Designing a small helical binder against a Burkholderiales c-type cytochrome

The chemical problem at this site on a Burkholderiales c-type cytochrome was how to grip a surface made mostly of loops. It offered methionine, proline and small aliphatic side chains for nonpolar packing, alongside lysines and exposed backbone groups, which pay a price for leaving water unless they find polar partners.

Target sequence: MNLQKLLSGAFMSMAASMLLSLVPASTHAQDAAALAQKNNCMACHAVDKKLVGPAFKDVAARYKAKPNAEVTVAKSIRQGSSGNWGGMPMPPNAGVNEEQAAQLAKWVLSR

Starting binder, 65 residues: DIEEELSKLAREVGLSPESTVELHRAGRQIMLFYLAGYFNAREAAKYMLEAMDNFREIAREEAAQ

Predicted complex (target, then binder):
Amino acid sequence: MNLQKLLSGAFMSMAASMLLSLVPASTHAQDAAALAQKNNCMACHAVDKKLVGPAFKDVAARYKAKPNAEVTVAKSIRQGSSGNWGGMPMPPNAGVNEEQAAQLAKWVLSR
Amino acid sequence: DIEEELSKLAREVGLSPESTVELHRAGRQIMLFYLAGYFNAREAAKYMLEAMDNFREIAREEAAQ
Repeated sequence: MNLQKLLSGAFMSMAASMLLSLVPASTHAQDAAALAQKNNCMACHAVDKKLVGPAFKDVAARYKAKPNAEVTVAKSIRQGSSGNWGGMPMPPNAGVNEEQAAQLAKWVLSR
Repeated sequence: DIEEELSKLAREVGLSPESTVELHRAGRQIMLFYLAGYFNAREAAKYMLEAMDNFREIAREEAAQ
């Protein structure tokens, strides 16, 4: 794949195509998995394999024995993080409030 | 056209339909981060290429099944 083609042509086309590719997902209130889907976490994460970001099982394993793991993961969800896993940083998730972040963190840590 | 390039990758390496959906979702999210200003064009291209490499590995694992 030509990097120059990716930089110059693909970015313009991708913006237009993304608007046409939106498919609403069915979600249930209070379900942490549905909350993760609503906030597009699965675009970069899977439970058991690395996509763009680390697998959720690897996040759970890293924080399993650490004090305040839920608070730490919840903060990363809301404020973003960089450098903890290498590769692409995780941008902030501004649409996730404090309660939702805690629910998501608990769900991620149970994977 | 990045969507076309991702489709070409998926066909070339034989990604499963589920993994092909994941690849396109990842590409769209990286582009959204670029458009929102979290990445400049160089960073977005780098992260897109890294994502594509990760999906090449996924395809190899699927083929080994």

The binder's second helix lay against the target's Ala43, Cys44, Lys49 and Leu51. That helix, the following loop and the third helix also supplied aromatic rings to the target's Met88, Pro89, Pro91 and Pro92. All structures and binding calls here came from prediction, and none was measured. Every substitution was in the binder, and each variant was built on the best design so far and compared with it.

1. The first variant combined D1F and R25W. Asp1, at the amino terminus, had no lasting contact with the target, while Arg25 in helix 2 rested on the target's Ala43. The binder bearing both was predicted to underperform the starting design. It had no reliable docked arrangement to inspect. A rigid indole may have fitted poorly where a flexible arginine could bend away, but the two substitutions were not separated.

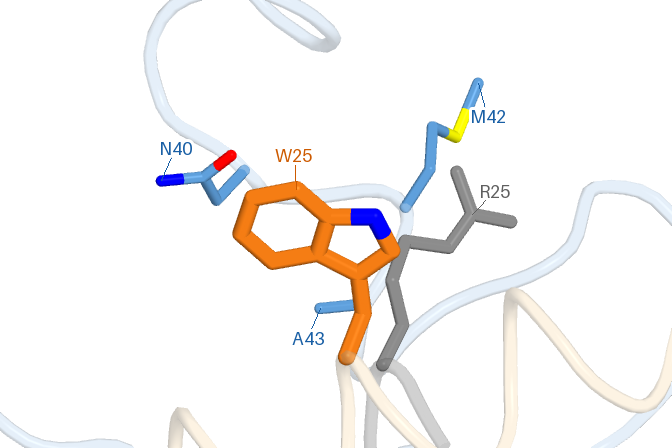
R25W near the target's Asn40, Met42 and Ala43, with the old side chain in gray, the new one in orange and target residues in blue. Dashes in these pictures mark polar contacts in a single prediction; the description keeps to bonds found in a majority of the models.

2. Y47L replaced a helix 3 tyrosine that lay against the target's Met88 and Pro89. As a result, predicted affinity decreased. The modelled complex became uncertain. Methionine and proline both pack well on aromatic faces, and a shorter, branched leucine probably could not cover them as tyrosine had.

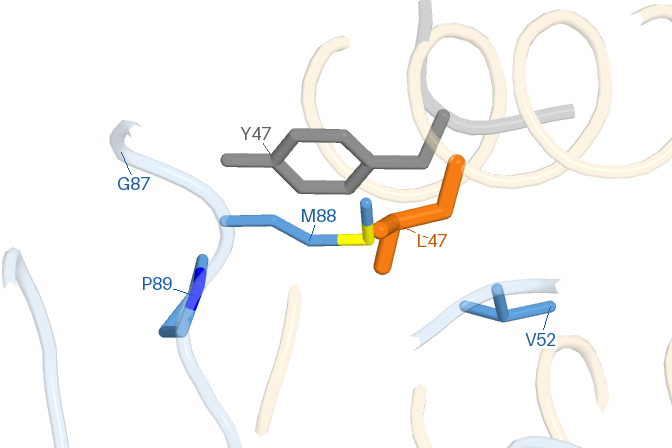
Y47L with the target's Val52, Gly87, Met88 and Pro89.

3. Y47F kept the ring that met the target's Met88 and Pro89 and removed only its hydroxyl. With it in place, computed binding was weaker than for the starting design. Again no dependable binding mode emerged. An aromatic ring alone was apparently insufficient, although the contacts did not explain why, since the hydroxyl had shown no hydrogen bond to the target.

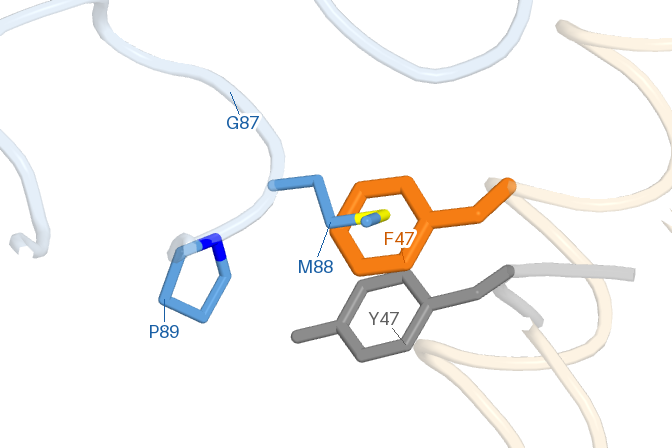
Y47F beside the target's Gly87, Met88 and Pro89.

4. E22K reversed the charge of a helix 2 glutamate that formed a salt bridge with the target's Lys49 and leaned on its Leu51. The substitution seemed not to matter for predicted binding, and it was not kept. The binder shifted and lost the salt bridge, but Lys22 still touched Leu51. I inferred that the ion pair was dispensable here, perhaps because water screened it.

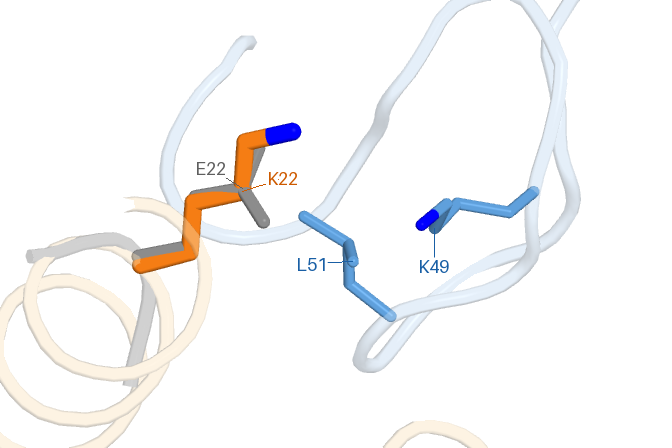
E22K next to the target's Lys49 and Leu51.

5. Q29E put a charge on the helix 2 glutamine that packed against the target's Ala43 and Cys44. My read of the prediction was a probable loss in affinity. The binder could not be placed with confidence. Glutamate has nearly the shape of glutamine, so the likely trouble was the cost of partly burying a carboxylate, or the loss of the amide's ability to donate hydrogen bonds.

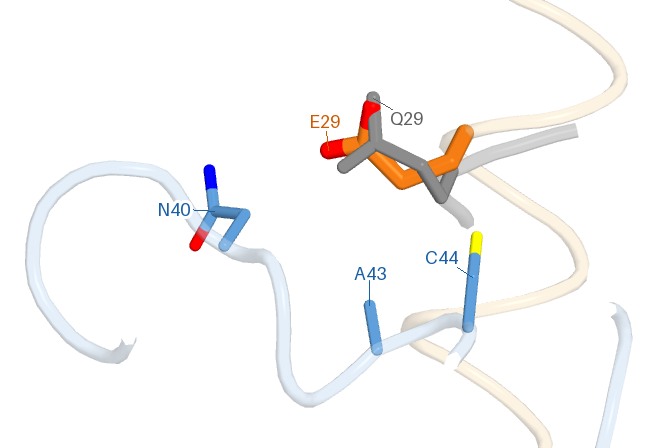
Q29E by the target's Asn40, Ala43 and Cys44.

6. R25L and Q29I placed branched hydrocarbons a turn apart on helix 2, where Arg25 had touched the target's Ala43 and Gln29 its Ala43 and Cys44. This variant underperformed the starting design in the prediction. Its interface was too uncertain to read. Together with Q29E, it suggested that position 29 suited a neutral polar side chain, though Leu25 could also have been responsible.

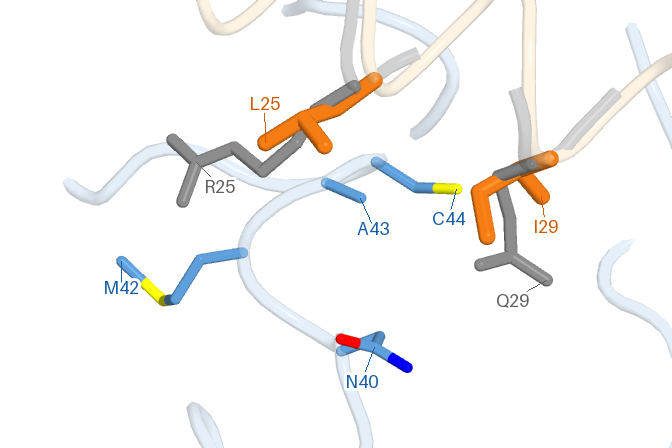
Q29I and R25L facing the target's Asn40, Met42, Ala43 and Cys44.

7. E3W, A26R and F39W enlarged three side chains. Glu3 in helix 1 had no regular target partner, Ala26 in helix 2 grazed the target's Ala43 and Val52, and Phe39 in the loop covered its Met88, Pro89 and Pro91. With these substitutions, expected affinity fell. No convincing complex was obtained. Crowding at position 26 or 39 was plausible, but I could not tell which.

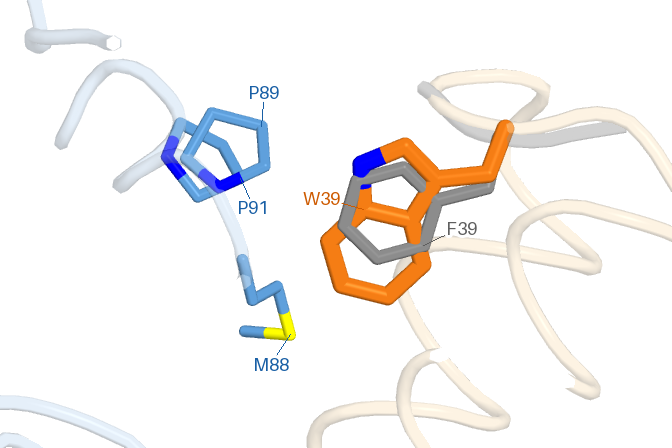
F39W with the target's Met88, Pro89 and Pro91, the variant overlaid on the earlier design's pose.

8. A26S added a hydroxyl to the alanine that only brushed the target's Ala43 and Val52. With it in place, predicted binding was stronger, and this became the best design so far. The binder repositioned, and Ser26 made a hydrogen bond to the backbone of Ala43. Serine was probably small enough to fit where the chains came close while still satisfying a backbone polar group.

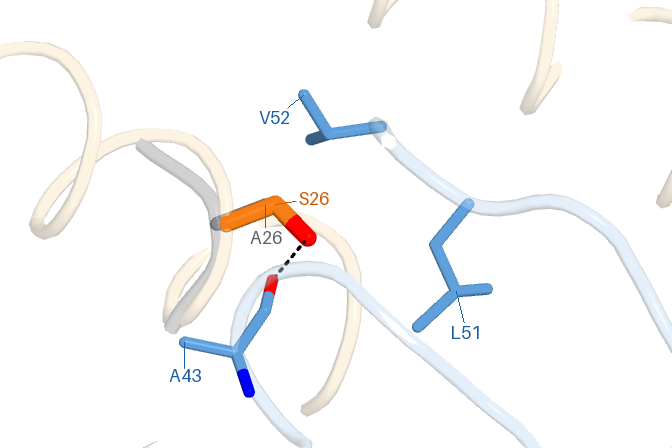
A26S among the target's Ala43, Leu51 and Val52.

9. Y47M exchanged the tyrosine on the target's Met88 and Pro89 for a flexible thioether. It seemed to hurt modelled binding and was dropped. Met47 reached the target's Val52 and Met88 but no longer Pro89. Elsewhere, the binder's Glu22 came off the target's Leu51, and its Ile30 and Phe33 came off Met88. Tyrosine may therefore have helped seat the neighbouring side chains too.

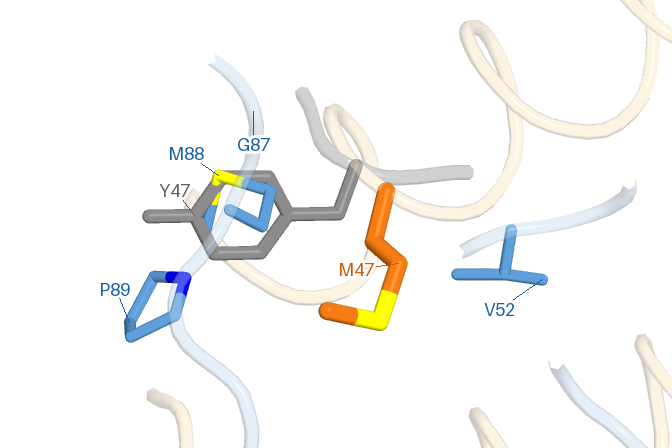
Y47M with the target's Val52, Gly87, Met88 and Pro89.

10. Y38F and Y47D altered two tyrosines, the loop one resting on the target's Pro91 and Pro92 and the helix 3 one on its Met88 and Pro89. I read the prediction as a large loss in affinity. The binder found no well-defined position. A short carboxylate against a nonpolar patch was my main suspect, given the earlier results at position 47, and the effect of Y38F remained unknown.

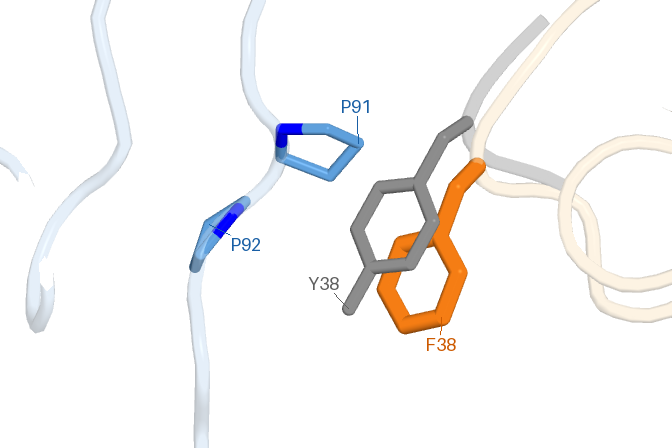
Y38F by the target's Pro91 and Pro92, the variant superposed on the earlier design's pose.

11. R25A, L32K and A51M came together. Arg25 had packed on the target's Ala43, Leu32 in helix 2 had no persistent target contact, and Ala51 in helix 3 just reached the target's Val52. The binder bearing them was predicted to outperform the best design so far by a wide margin, and all three were carried forward. Ala25 kept the Ala43 contact, Lys32 stayed clear of the target, and Met51 packed against Val52. The binder's Ile30 also moved from the target's Met88 to Val52. Fuller burial of that valine and less bulk at position 25 were reasonable explanations, but no substitution was tested alone.

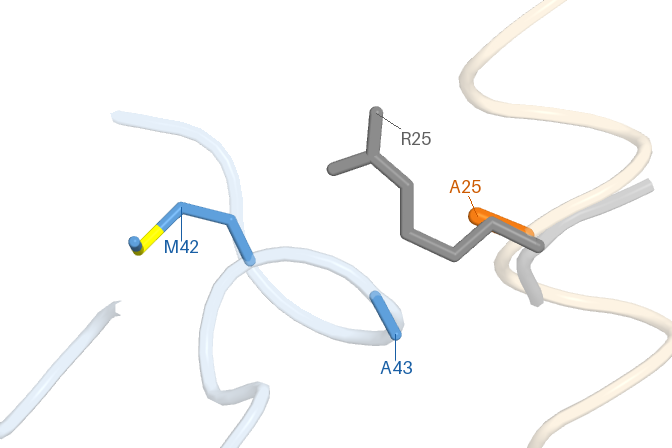
R25A near the target's Met42 and Ala43.

12. A25L, Y38S and F55V changed Ala25 on the target's Ala43, Tyr38 on its Pro91 and Pro92, and Phe55, in helix 3, on its Leu51. As a result, computed affinity dropped sharply. No trustworthy interface remained. Removing two rings probably stripped away packing surface, and leucine at position 25 had already appeared in one weaker prediction.

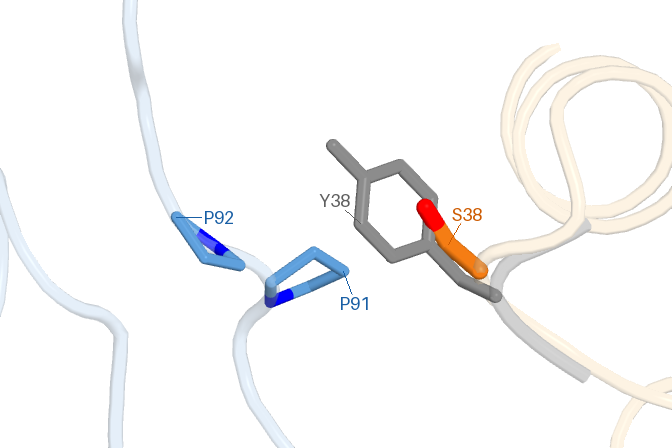
Y38S with the target's Pro91 and Pro92, the variant laid over the earlier design's pose.

13. This variant carried Y38I, E50H and N54L. Tyr38 had covered the target's Pro91 and Pro92. In helix 3, Glu50 had skimmed the target's Gly87 and Met88, while Asn54 touched its Lys50 and hydrogen-bonded to its Leu51 backbone. With these in place, predicted binding was much weaker. The docking was unreliable. Leucine's side chain cannot make that hydrogen bond and isoleucine offers prolines no flat face, so either or both may have contributed.

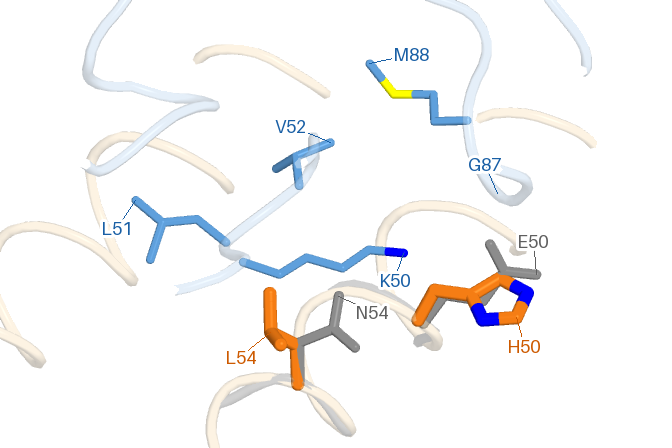
N54L and E50H with the target's Lys50, Leu51, Val52, Gly87 and Met88, the variant overlaid on the earlier design's pose.

14. A25G, E50F and F55I replaced Ala25 against the target's Ala43, Glu50 at the edge of its Gly87 and Met88, and Phe55 against its Leu51. The set seemed to hurt predicted binding badly. The model gave no firm placement. Glycine can loosen a helix, and isoleucine, like valine, may have covered Leu51 poorly, but the causes could not be untangled.

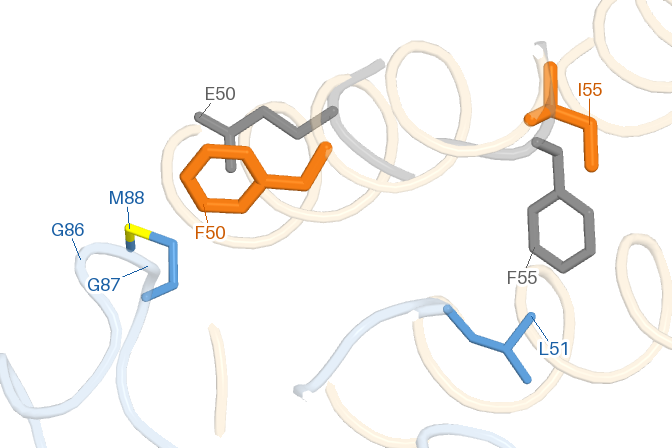
E50F and F55I near the target's Leu51, Gly86, Gly87 and Met88.

15. D1S and E57A removed acidic side chains at the amino terminus and in helix 3, neither in sustained contact with the target. My read of the model was a probable gain in affinity, and both were kept. Neither new residue engaged the target, so contacts did not account for the gain. Alanine's preference for helices or the reduced negative charge might have helped.

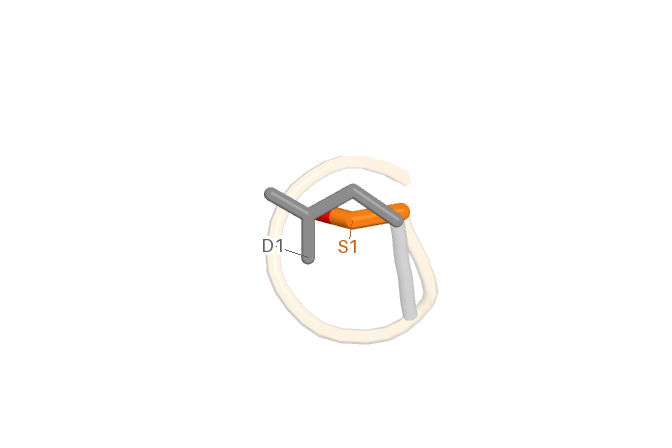
D1S, with no target residue close enough to be drawn.

16. F39L and E50D shrank Phe39, by then lying on the target's Met88 and Pro89, and Glu50, which lightly touched its Gly87 and Met88. The binder bearing them fell far short of the best design so far in predicted binding. Leu39 held Met88 but lost Pro89, and Asp50 had no stable target contact. The lost ring-to-proline packing was a likely cause, although aspartate is also a poorer helix former than glutamate.

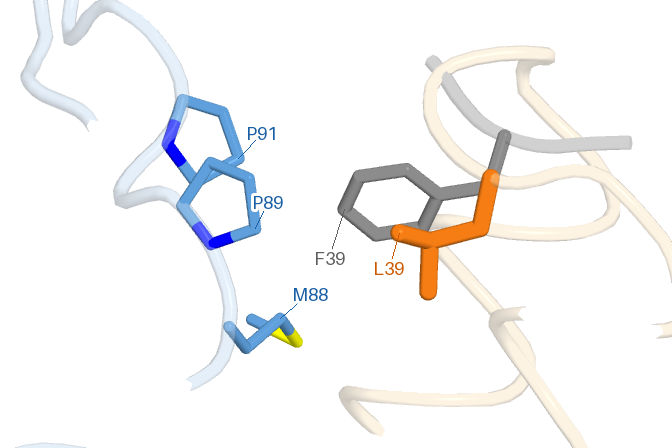
F39L with the target's Met88, Pro89 and Pro91.

17. E22T and I30M changed two helix 2 residues: Glu22, paired with the target's Lys49 and touching its Leu51, and Ile30, packed on its Val52. As a result, predicted affinity decreased, and neither was kept. Thr22 retained only Leu51, Met30 reached both Val52 and Met88, and the binder's Ser19 lost its hydrogen bond to Lys49. Since E22K had been tolerated earlier, the salt bridge alone was a doubtful explanation. Losing both links to Lys49, threonine's weak helix preference or Met30 itself could have mattered.

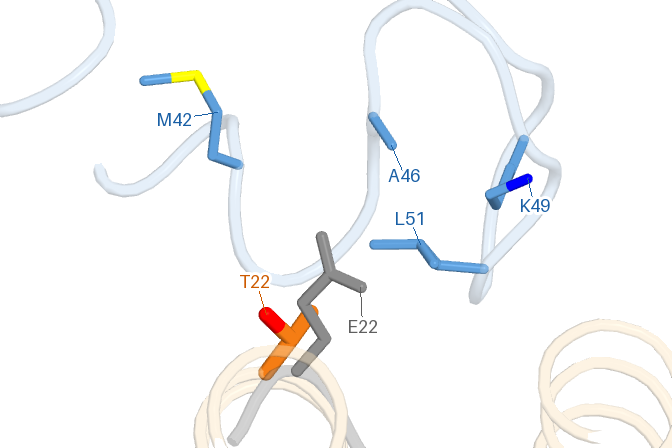
E22T near the target's Met42, Ala46, Lys49 and Leu51.

The best design overall was variant 15, carrying D1S, R25A, A26S, L32K, A51M and E57A. It had a confidently modelled interface and was predicted to bind far better than the starting design.

Final sequence: SIEEELSKLAREVGLSPESTVELHASGRQIMKFYLAGYFNAREAAKYMLEMMDNFRAIAREEAAQ

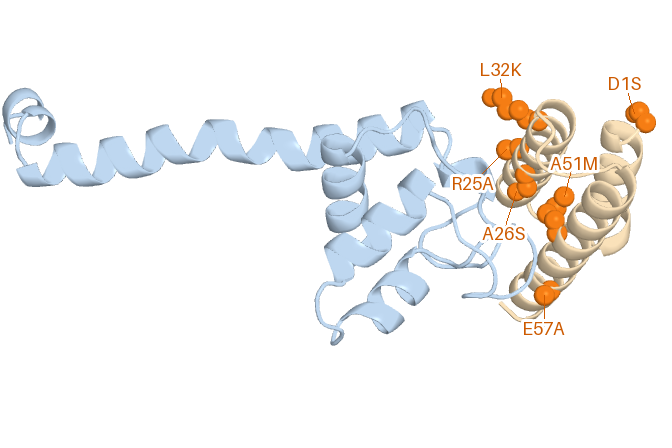
The whole final complex, with the target in pale blue, the binder in pale orange and side chains that differ from the start as orange spheres.

For this target, the predictions favored aromatic cover over the stretch from Met88 to Pro92, supplied by the binder's Phe33, Tyr38, Phe39 and Tyr47. The evidence was firmest for Tyr47, where even phenylalanine fell short. Around the target's Ala43, they favored small or neutral polar binder residues: Ala25, Ser26 bonding to the backbone, and Gln29, which in the final model also hydrogen-bonded to the target's Asn40.

The favored design met the target's Val52 with nonpolar Ile30 and Met51, and its Leu51 with Phe55 and a backbone hydrogen bond from Asn54. The binder's Ser19, Glu22 and Ile58 surrounded the target's Lys49, though the salt bridge had looked optional when tested alone.

The predictions argued most directly against replacing the binder's Tyr47 or putting a negative charge at position 29. On weaker evidence from combined substitutions, they also disfavored large hydrophobes or glycine at 25, bulk at 26, leucine at 54, replacing Glu50, and trading the rings at 38, 39 or 55 for smaller side chains.